Substitutions in an antibody Fv against a Myxococcia CoA-binding protein

The target is a CoA-binding protein from Myxococcia, or possibly one domain of it: MGLAVAPETAETSRVELPSHVADLLGRTRRQGTIVAVLGASNDRSKFGNIIVRDLVRKGFSVRPINPHASEVCGLPCHPTLAAAGRIHIADFVVPPEVSRRIVSDLKGSEADVLWFQPGSFDAEVVALARTKVPLVVAGPCIMVEAE

The starting Fv, with VH and VL each numbered sequentially: VH: EVQLVQSGAEVKKPGASVKVSCKASGYTFDDYKMYWVRQAPGQGLEWIGEILLEVDVINFNEKFKSRATLTVDTSTSTAYLELSSLRSEDTAVYYCARGVTEPYWGQGTLVTVSS VL: DIQMTQSPSSLSASVGDRVTITCKASQNVYSDLAWFQQKPGKAPKGLIYSASTLQSGVPSRFSGSGSGTDFTLTISSLQPEDFATYYCQQYRNKPWTFGQGTKVEIK

Structure prediction before any mutation:
């Protein structure tokens, strides 16, 4: 099944990711793995900034998404997921109500994986996401999983 | 207010190295990437490489990777391009630039490679 | 590497003319396409990013269009200060690559 949901108290527990998701995070292919970060920010204190910096340092091809910025961390920033082109992992770093609006508008071809960071989803968002793509990750932090 | 001021023109012999400086002002230096582009006389533009200052990641055009070095001195807000094993075809104006969607360019540094 | 091919290589035009320059990418660059203007002895100046978004301070007679592999820069009514060389540039994949340029000259 293409869903991984971590318990709130299990941060130190390993979450079993679907095999394709684990493959996308593999150290030998990261430059070929395209990660969109929804909720990207130039505010260094926000997770939307921290995640962009971490993933770039780890070798991923990062595409920041923010309708109010043209650049984030020196990278071209796109206003929507659709504008960012073909994506492997869409990493949601926005409040659940924003996640729900974005997911409701998806066609399902924008990304292989919808990945919701802690604080970016609820049960409704996850259920909706599963109607759009086969691979949904909700709860685990991508920075932790992509060591 | 954003300014990129480059070092002056250089004349070098084949086989030598050159180090071009680019001093930035008018913005927070570490918040933006710096990249380098060259233009041979009467020719188009060629991207050399970039440094993403926040994460200290450097990417090169493979054409230059074996001969180019990109460094920064954050205390003086200055970026450097060093190009080694110079050849006559390296004669060009070398530009530093900051930003992708709102680029600011240095004034250019002419490097002439001749015997 | 993504090859960017501009057409024409040069053109002659008069003040007031409509000028159209095309740029073709060898691979899909979506809308990650910029246009630059360069005058002799000067650094390039950004005109357009994201294929069609004008940079701040750029006159509205400049416009960009296209997506994917085919892009166009249009100057609706050429002015004396517009005689220059124009470059397209893709920023989808590294290395970033430029077109060979289009020189717009006085007829």
């Amino acid at each position: 099944m293409g869903l991984a949901v971590a318990p709130e108290t299990a941060e130190t527990s390993r979450v079993e990711l679907p095999s394709h998701v684990a493959d996308l995070l593999g150290r030998t292919r990261r430059q070929g793995t395209i990660v969109a970060v929804l909720g990207a920010s130039n505010d260094r204190s926000k997770f939307g900034n921290i995640i962009v910096r971490d993933l770039v340092r780890k070798g991923f091809s990062v595409r920041p998404i923010n309708p109010h910025a043209s650049e984030v961390c020196g990278l071209p920033c796109h206003p929507t997921l659709a504008a960012a082109g073909r994506i492997h992992i869409a990493d949601f770093v926005v409040p659940p109500e924003v996640s729900r609006r974005i997911v409701s508008d998806l066609k399902g071809s924008e990304a292989d994986v919808l990945w919701f960071q802690p604080g970016s989803f609820d049960a409704e968002v996850v259920a909706l996401a599963r109607t759009k793509v086969p691979l949904v990750v909700a709860g685990p932090c991508i920075m932790v999983e992509a060591e | 207010e954003v300014q990129l001021v480059q070092s002056g023109a250089e004349v070098k012999k084949p086989g030598a190295s050159v180090k071009v400086s680019c001093k930035a002002s008018g913005y927070t230096f570490d918040d933006y990437k710096m990249y380098w582009v060259r233009q041979a006389p009467g020719q188009g533009l060629e991207w050399i490489g970039e440094i993403l200052l926040e994460v200290d990641v450097i990417n090169f055009n493979e054409k230059f990777k074996s001969r180019a070095t990109l460094t920064v001195d954050t205390s003086t807000s200055t970026a450097y391009l060093e190009l080694s094993s110079l050849r006559s075809e390296d004669t060009a104006v070398y530009y530093c630039a900051r930003g992708v969607t709102e680029p600011y360019w240095g004034q250019g540094t002419l490097v002439t490679v001749s015997s | 590497d993504i090859q960017m091919t501009q057409s024409p290589s040069s053109l002659s035009a008069s003040v007031g003319d409509r000028v159209t320059i095309t740029c073709k990418a060898s691979q899909n660059v979506y809308s990650d396409l910029a246009w630059f203007q360069q005058k002799p002895g000067k650094a390039p100046k950004g005109l357009i990013y994201s294929a069609s978004t004008l940079q701040s301070g750029v006159p509205s007679r400049f416009s960009g269009s296209g997506s994917g592999t085919d892009f166009t820069l249009t100057i609706s009514s050429l002015q004396p200060e517009d005689f220059a060389t124009y470059y397209c540039q893709q920023y989808r994949n590294k290395p970033w690559t430029f077109g060979q340029g289009t020189k717009v000259e006085i007829k």

All structures and binding outcomes here are computed predictions, not laboratory measurements.

1. VH D31->Y, E54->M and V100->T together are predicted to improve binding, and the variant becomes the current lead. D31 and E54 both give up salt bridges to target R44, but VH D30 takes over that pairing. Y31 rests against target N42, M54 keeps the contacts with target R53 and C73, and T100 preserves a backbone hydrogen bond to target E71. VH Y32 and L52 also reach target E71 and L75. One acid may be enough for R44, although no single substitution can take the credit.

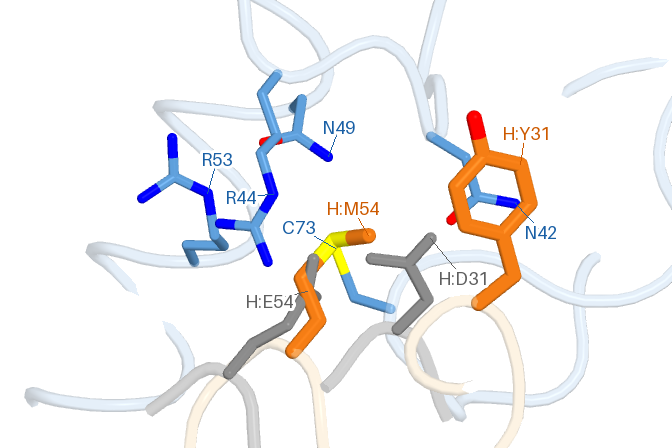
VH E54->M and D31->Y near target N42, R44, R53 and C73, with old side chains gray, new ones orange and target residues blue. The close-ups each come from a single predicted structure, whose polar contacts are dashed; the discussion ignores those that don't recur across predictions.

2. VH K33->S is predicted to strengthen binding and is carried forward. Both residues touch target G74, but S33 adds a backbone hydrogen bond to target E71. New hydrogen bonds also run from the VH M54 backbone to target R57, from VL D32 to target H78, and from VL R92 to the target R86 backbone. The shorter side chain probably lets the two surfaces settle closer.

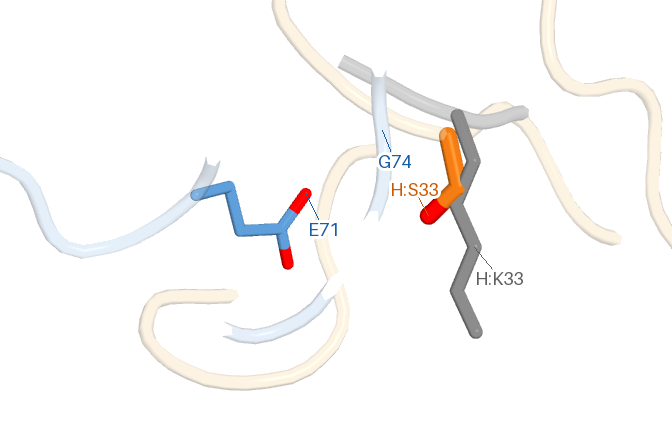
VH K33->S with target E71 and G74.

3. With VH V55->K, predicted binding weakens sharply. V55 lies against R53 and V56 of a target helix, beside R57, whereas the variant cannot be placed reliably. Lysine would bring positive charge between arginines and remove a compact hydrophobic contact, either of which could account for the loss.

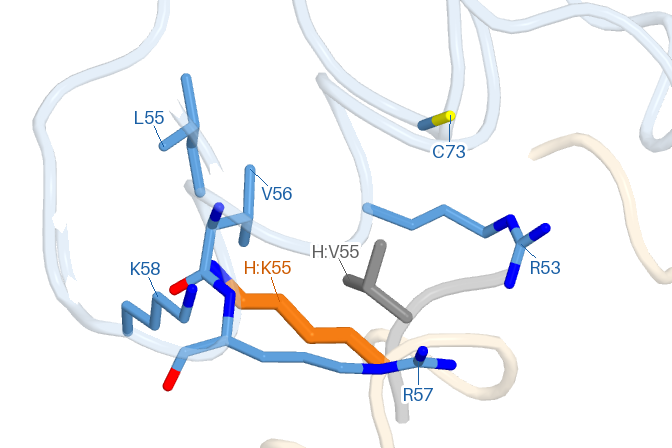
VH V55->K, overlaid on the earlier design's pose, near target R53, V56 and R57.

4. VH G99->L is predicted to impair binding severely. Leucine, like glycine, only grazes target E71. Despite some new contacts elsewhere, the backbone hydrogen bonds from VH S33 to target E71 and from VH M54 to target R57 disappear, and VH V55 leaves target V56. The added bulk seems to disturb the fit of neighbouring loops.

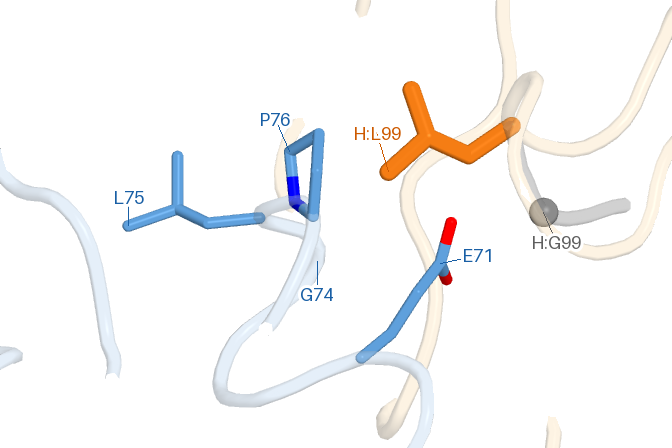
VH G99->L near target E71, G74, L75 and P76.

5. Combining VH Y31->D and S33->R weakens predicted binding. D31 pairs with target R44, but VH D30 loses that salt bridge, and Y31's contact with target N42 and backbone hydrogen bond to target G74 go too. R33 bonds to the G74 backbone, while the links from VH residues 32 and 33 to target E71 are lost. Extra contacts from VH T100 and T101 apparently do not compensate.

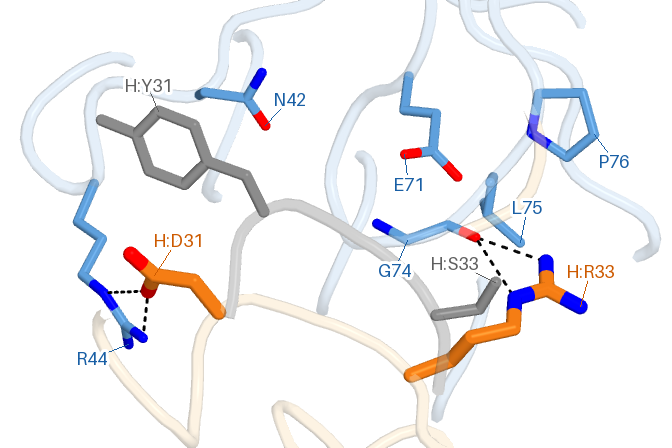
VH Y31->D and S33->R with target N42, R44, E71 and G74.

6. VH S33->H and L52->R, with VL Y30->W, are predicted to weaken binding greatly, leaving no dependable model of the complex. In the current lead, S33 and L52 both sit against target G74, and Y30 lies on target G85 and R86. Crowding around G74 is plausible, but all three residues grow and their effects cannot be separated.

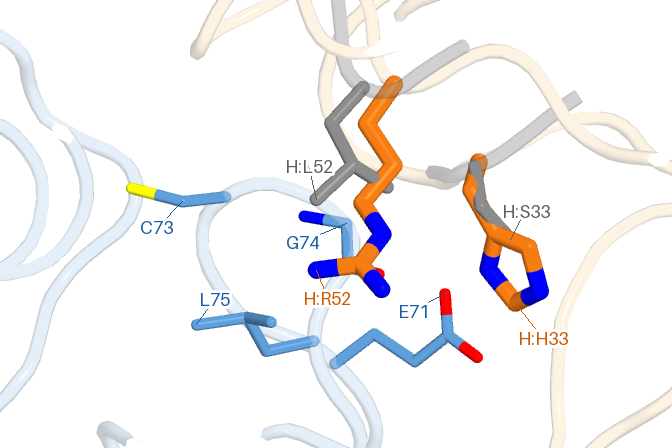
VH S33->H and L52->R near target E71, C73, G74 and L75.

7. For VH Y31->D, S33->Y and L53->I, the prediction is much weaker binding, with no settled placement on the target. L53 has no steady contact to lose, whereas Y31 and S33 both hold the target loop at G74. Losing Y31 while putting a ring into serine's small space is the likelier cause.

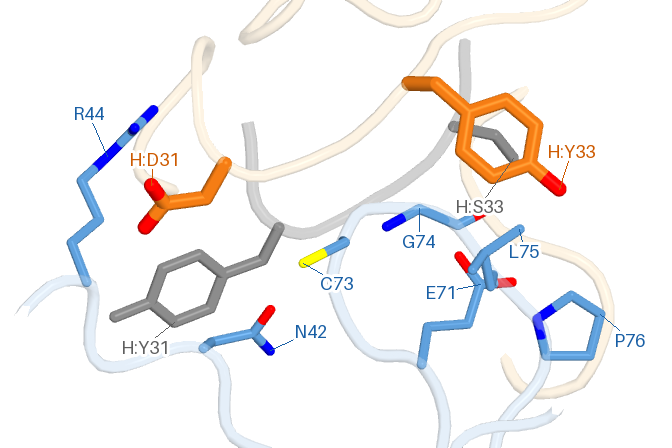
VH Y31->D and S33->Y, overlaid on the earlier design's pose, near target N42, R44, E71 and G74.

8. Pairing VH L53->I with VL W96->H is predicted to improve binding, and both enter the current lead. Neither position touches the target steadily, before or after. VH M54 gains contact with target R44 but loses its backbone hydrogen bond to target R57, and VL D32 loses its bond to target H78. These contacts do not explain the gain, which may come indirectly from loop shape.

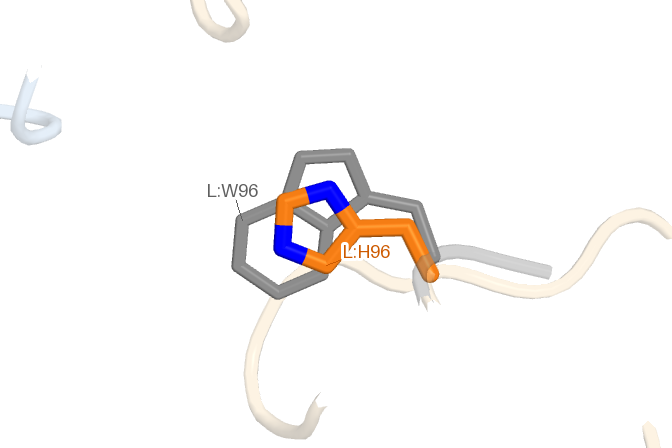
VL W96->H, with no target residue close enough to be drawn.

9. VL Y30->E leaves predicted binding essentially unchanged, so tyrosine stays. Glutamate still touches target G85, but loses the contact with target R86 and forms no salt bridge to it. The aromatic ring appears dispensable here.

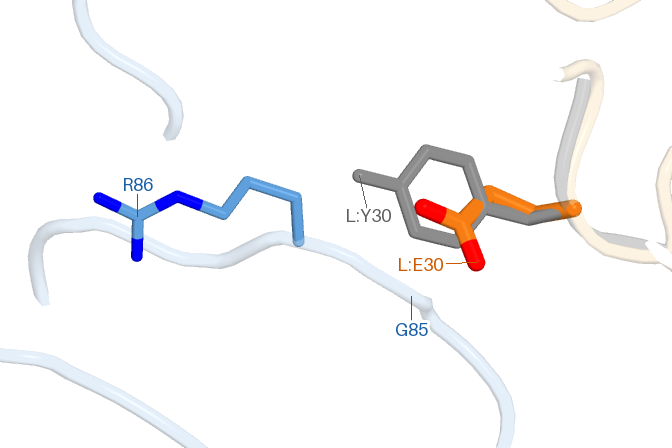
VL Y30->E with target G85 and R86.

10. VH D30->Q and VL R92->T are predicted to impair binding heavily. Neutral Q30 loses the salt bridge to target R44. R92 lies against target R63, despite their like charges, and hydrogen-bonds to the backbone of target A84 and R86, while T92 merely brushes R63. Any relief from repulsion seems outweighed, though either substitution could dominate the loss.

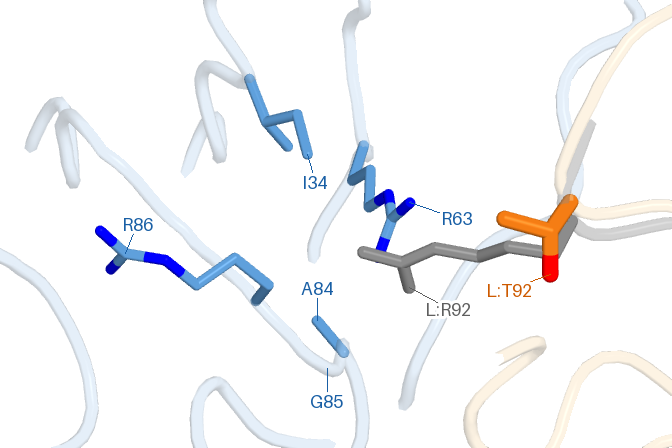
VL R92->T with target R63, A84, G85 and R86.

11. VH V55->I makes little difference to predicted binding, and valine is retained. Isoleucine meets the same target residues, R53 and V56. Taken with step 3, this suggests a site that suits a branched hydrophobic residue but gains nothing from an extra carbon.

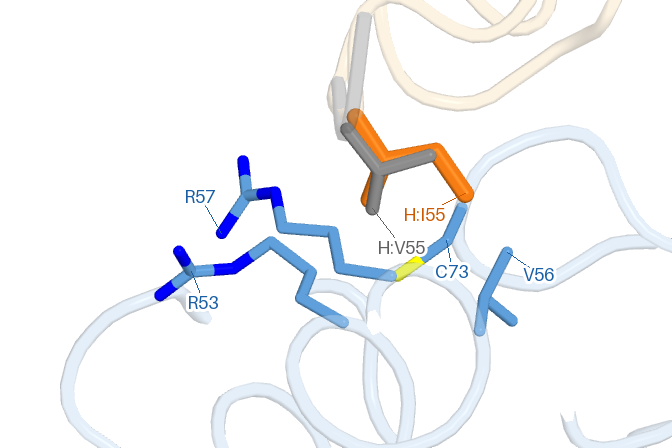
VH V55->I with target R53, V56 and R57.

12. Predicted binding falls steeply with VH D30->N and M54->N. N30 has aspartate's shape without its charge, and trades the salt bridge to target R44 for a glancing contact with target C73. N54 hydrogen-bonds to R44 and still touches C73, but no longer reaches target R53. A neutral hydrogen bond seems a poor exchange for the charge pair and methionine's broad contact.

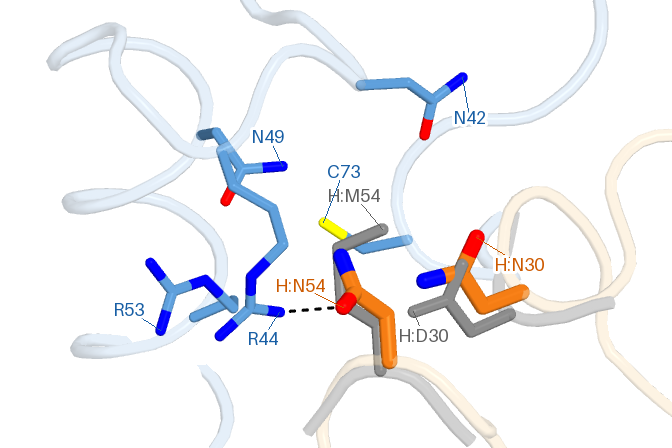
VH M54->N and D30->N with target R44, R53 and C73.

13. VH Y32->D and S33->T, together with VL Y91->R, are predicted to weaken binding drastically, and the docking becomes uncertain. Y32 normally rests on target E71, where aspartate would bring like charges together. Y91 covers target P76, a ring better suited to an aromatic partner than to arginine. With those changes present, threonine's own effect near target G74 is unknown.

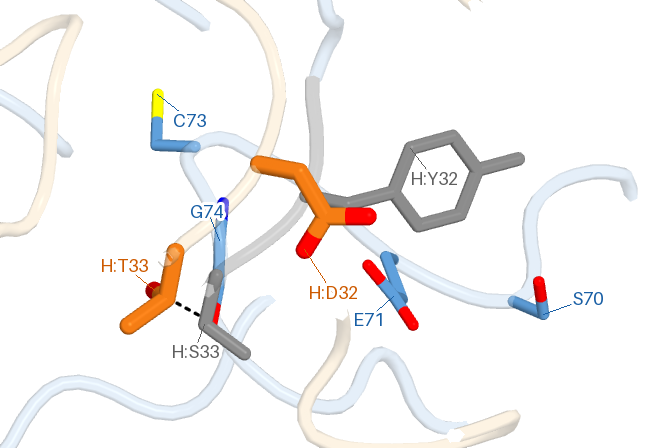
VH S33->T and Y32->D near target S70, E71 and G74.

14. VH T100->S is about neutral for predicted binding and is not adopted. Serine keeps the backbone hydrogen bond to target E71 but loses contact with target P76, so threonine's methyl group probably contributes little.

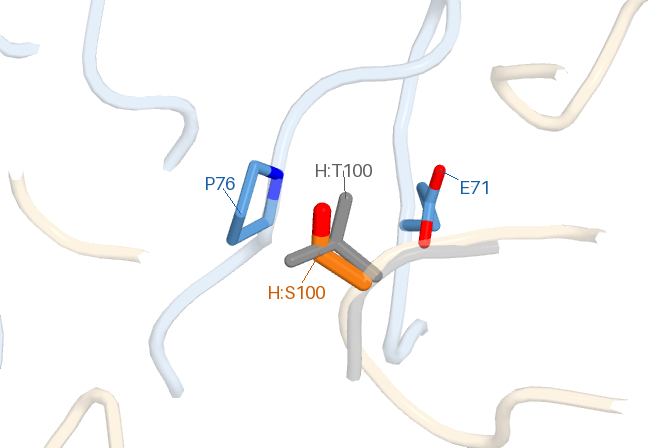
VH T100->S with target E71 and P76.

15. VH Y31->D with E102->L is predicted to impair binding greatly. As in step 5, D31 takes target R44 from VH D30 and gives up Y31's contacts. Leucine cannot replace E102's hydrogen bond to target S70, and VH T101 loses its bonds to target S70 and E71. New contacts from VH T100 and VL Y49 apparently cannot offset this thinning of the polar network.

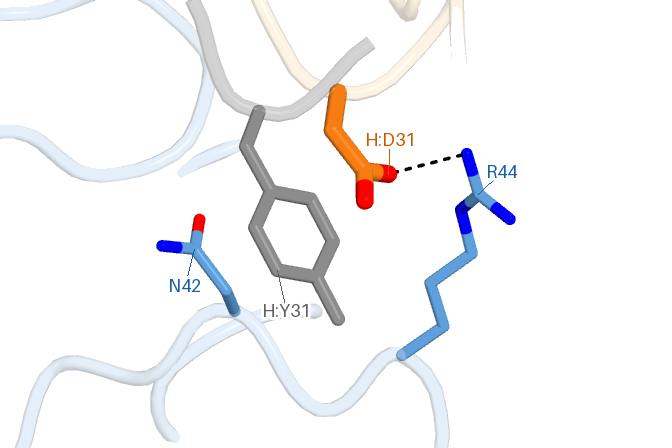
VH Y31->D with target N42 and R44.

16. Introducing VH L52->W and VL D32->Q leads to far weaker predicted binding and no trustworthy complex. L52 fits against target G74 and L75, while D32 only skims target R63 and H78. Tryptophan may be too large, as arginine may be in step 6, but losing an acid near R63 could also matter.

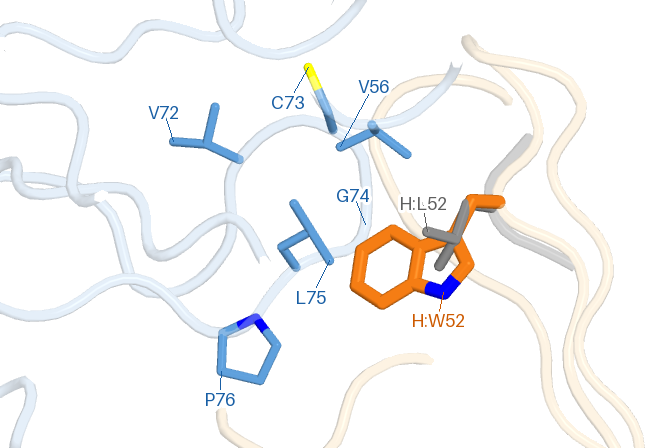
VH L52->W, overlaid on the earlier design's pose, near target C73, G74 and L75.

17. VH Y31->E and M54->Y, with VL R92->H, are predicted to weaken binding. Y54 keeps methionine's contacts and adds hydrogen bonds to target R44, N49 and R53. However, E31 loses the hold on target N42 and the G74 backbone, and H92 bonds to target R63 instead of the A84 and R86 backbone. VH S33 also loses its bond to target E71. These losses may mask a useful Y54, which is never tried alone.

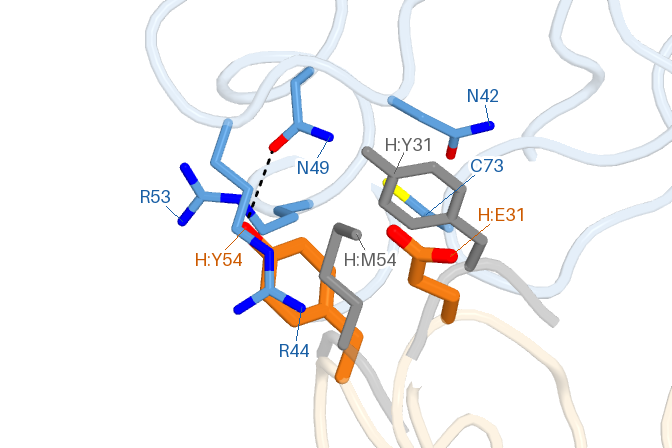
VH M54->Y and Y31->E with target N42, R44, N49 and R53.

The best design comes from step 8, carrying VH D31->Y, K33->S, L53->I, E54->M and V100->T, plus VL W96->H. It is predicted to bind far better than the starting Fv, with a confidently modelled interface: VH: EVQLVQSGAEVKKPGASVKVSCKASGYTFDYYSMYWVRQAPGQGLEWIGEILIMVDVINFNEKFKSRATLTVDTSTSTAYLELSSLRSEDTAVYYCARGTTEPYWGQGTLVTVSS VL: DIQMTQSPSSLSASVGDRVTITCKASQNVYSDLAWFQQKPGKAPKGLIYSASTLQSGVPSRFSGSGSGTDFTLTISSLQPEDFATYYCQQYRNKPHTFGQGTKVEIK

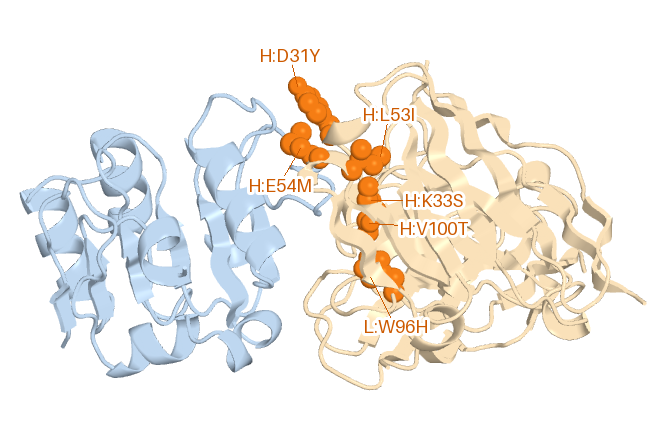
The final complex, with the target pale blue, the Fv pale orange and side chains that differ from the start as orange spheres.

The predictions favor a close fit around the target loop from S70 to P76, much of it held through backbone hydrogen bonds. That means small residues at VH 33 and 99, serine and glycine respectively, with leucine at VH 52 against target G74 and L75. VH T100, T101 and E102 supply hydrogen bonds to target S70 and E71, with serine acceptable at 100. Tyrosines at VH 32 and VL 91 cover target E71 and P76.

On one flank, the favored arrangement pairs VH D30 with target R44, sets VH Y31 against target N42, and presents uncharged side chains to the target helix: methionine at VH 54 and valine or isoleucine at VH 55. On the other, VL R92 reaches the target backbone at A84 and R86, while VL 30 accepts tyrosine or glutamate.

The clearest things to avoid are lysine at VH 55 and added bulk at VH 99 or 33. Neutralizing VH D30, putting an acid at VH 31, enlarging VH L52 and replacing VL R92 also accompany weaker predicted binding, though only in combinations, so each remains a suspected cause.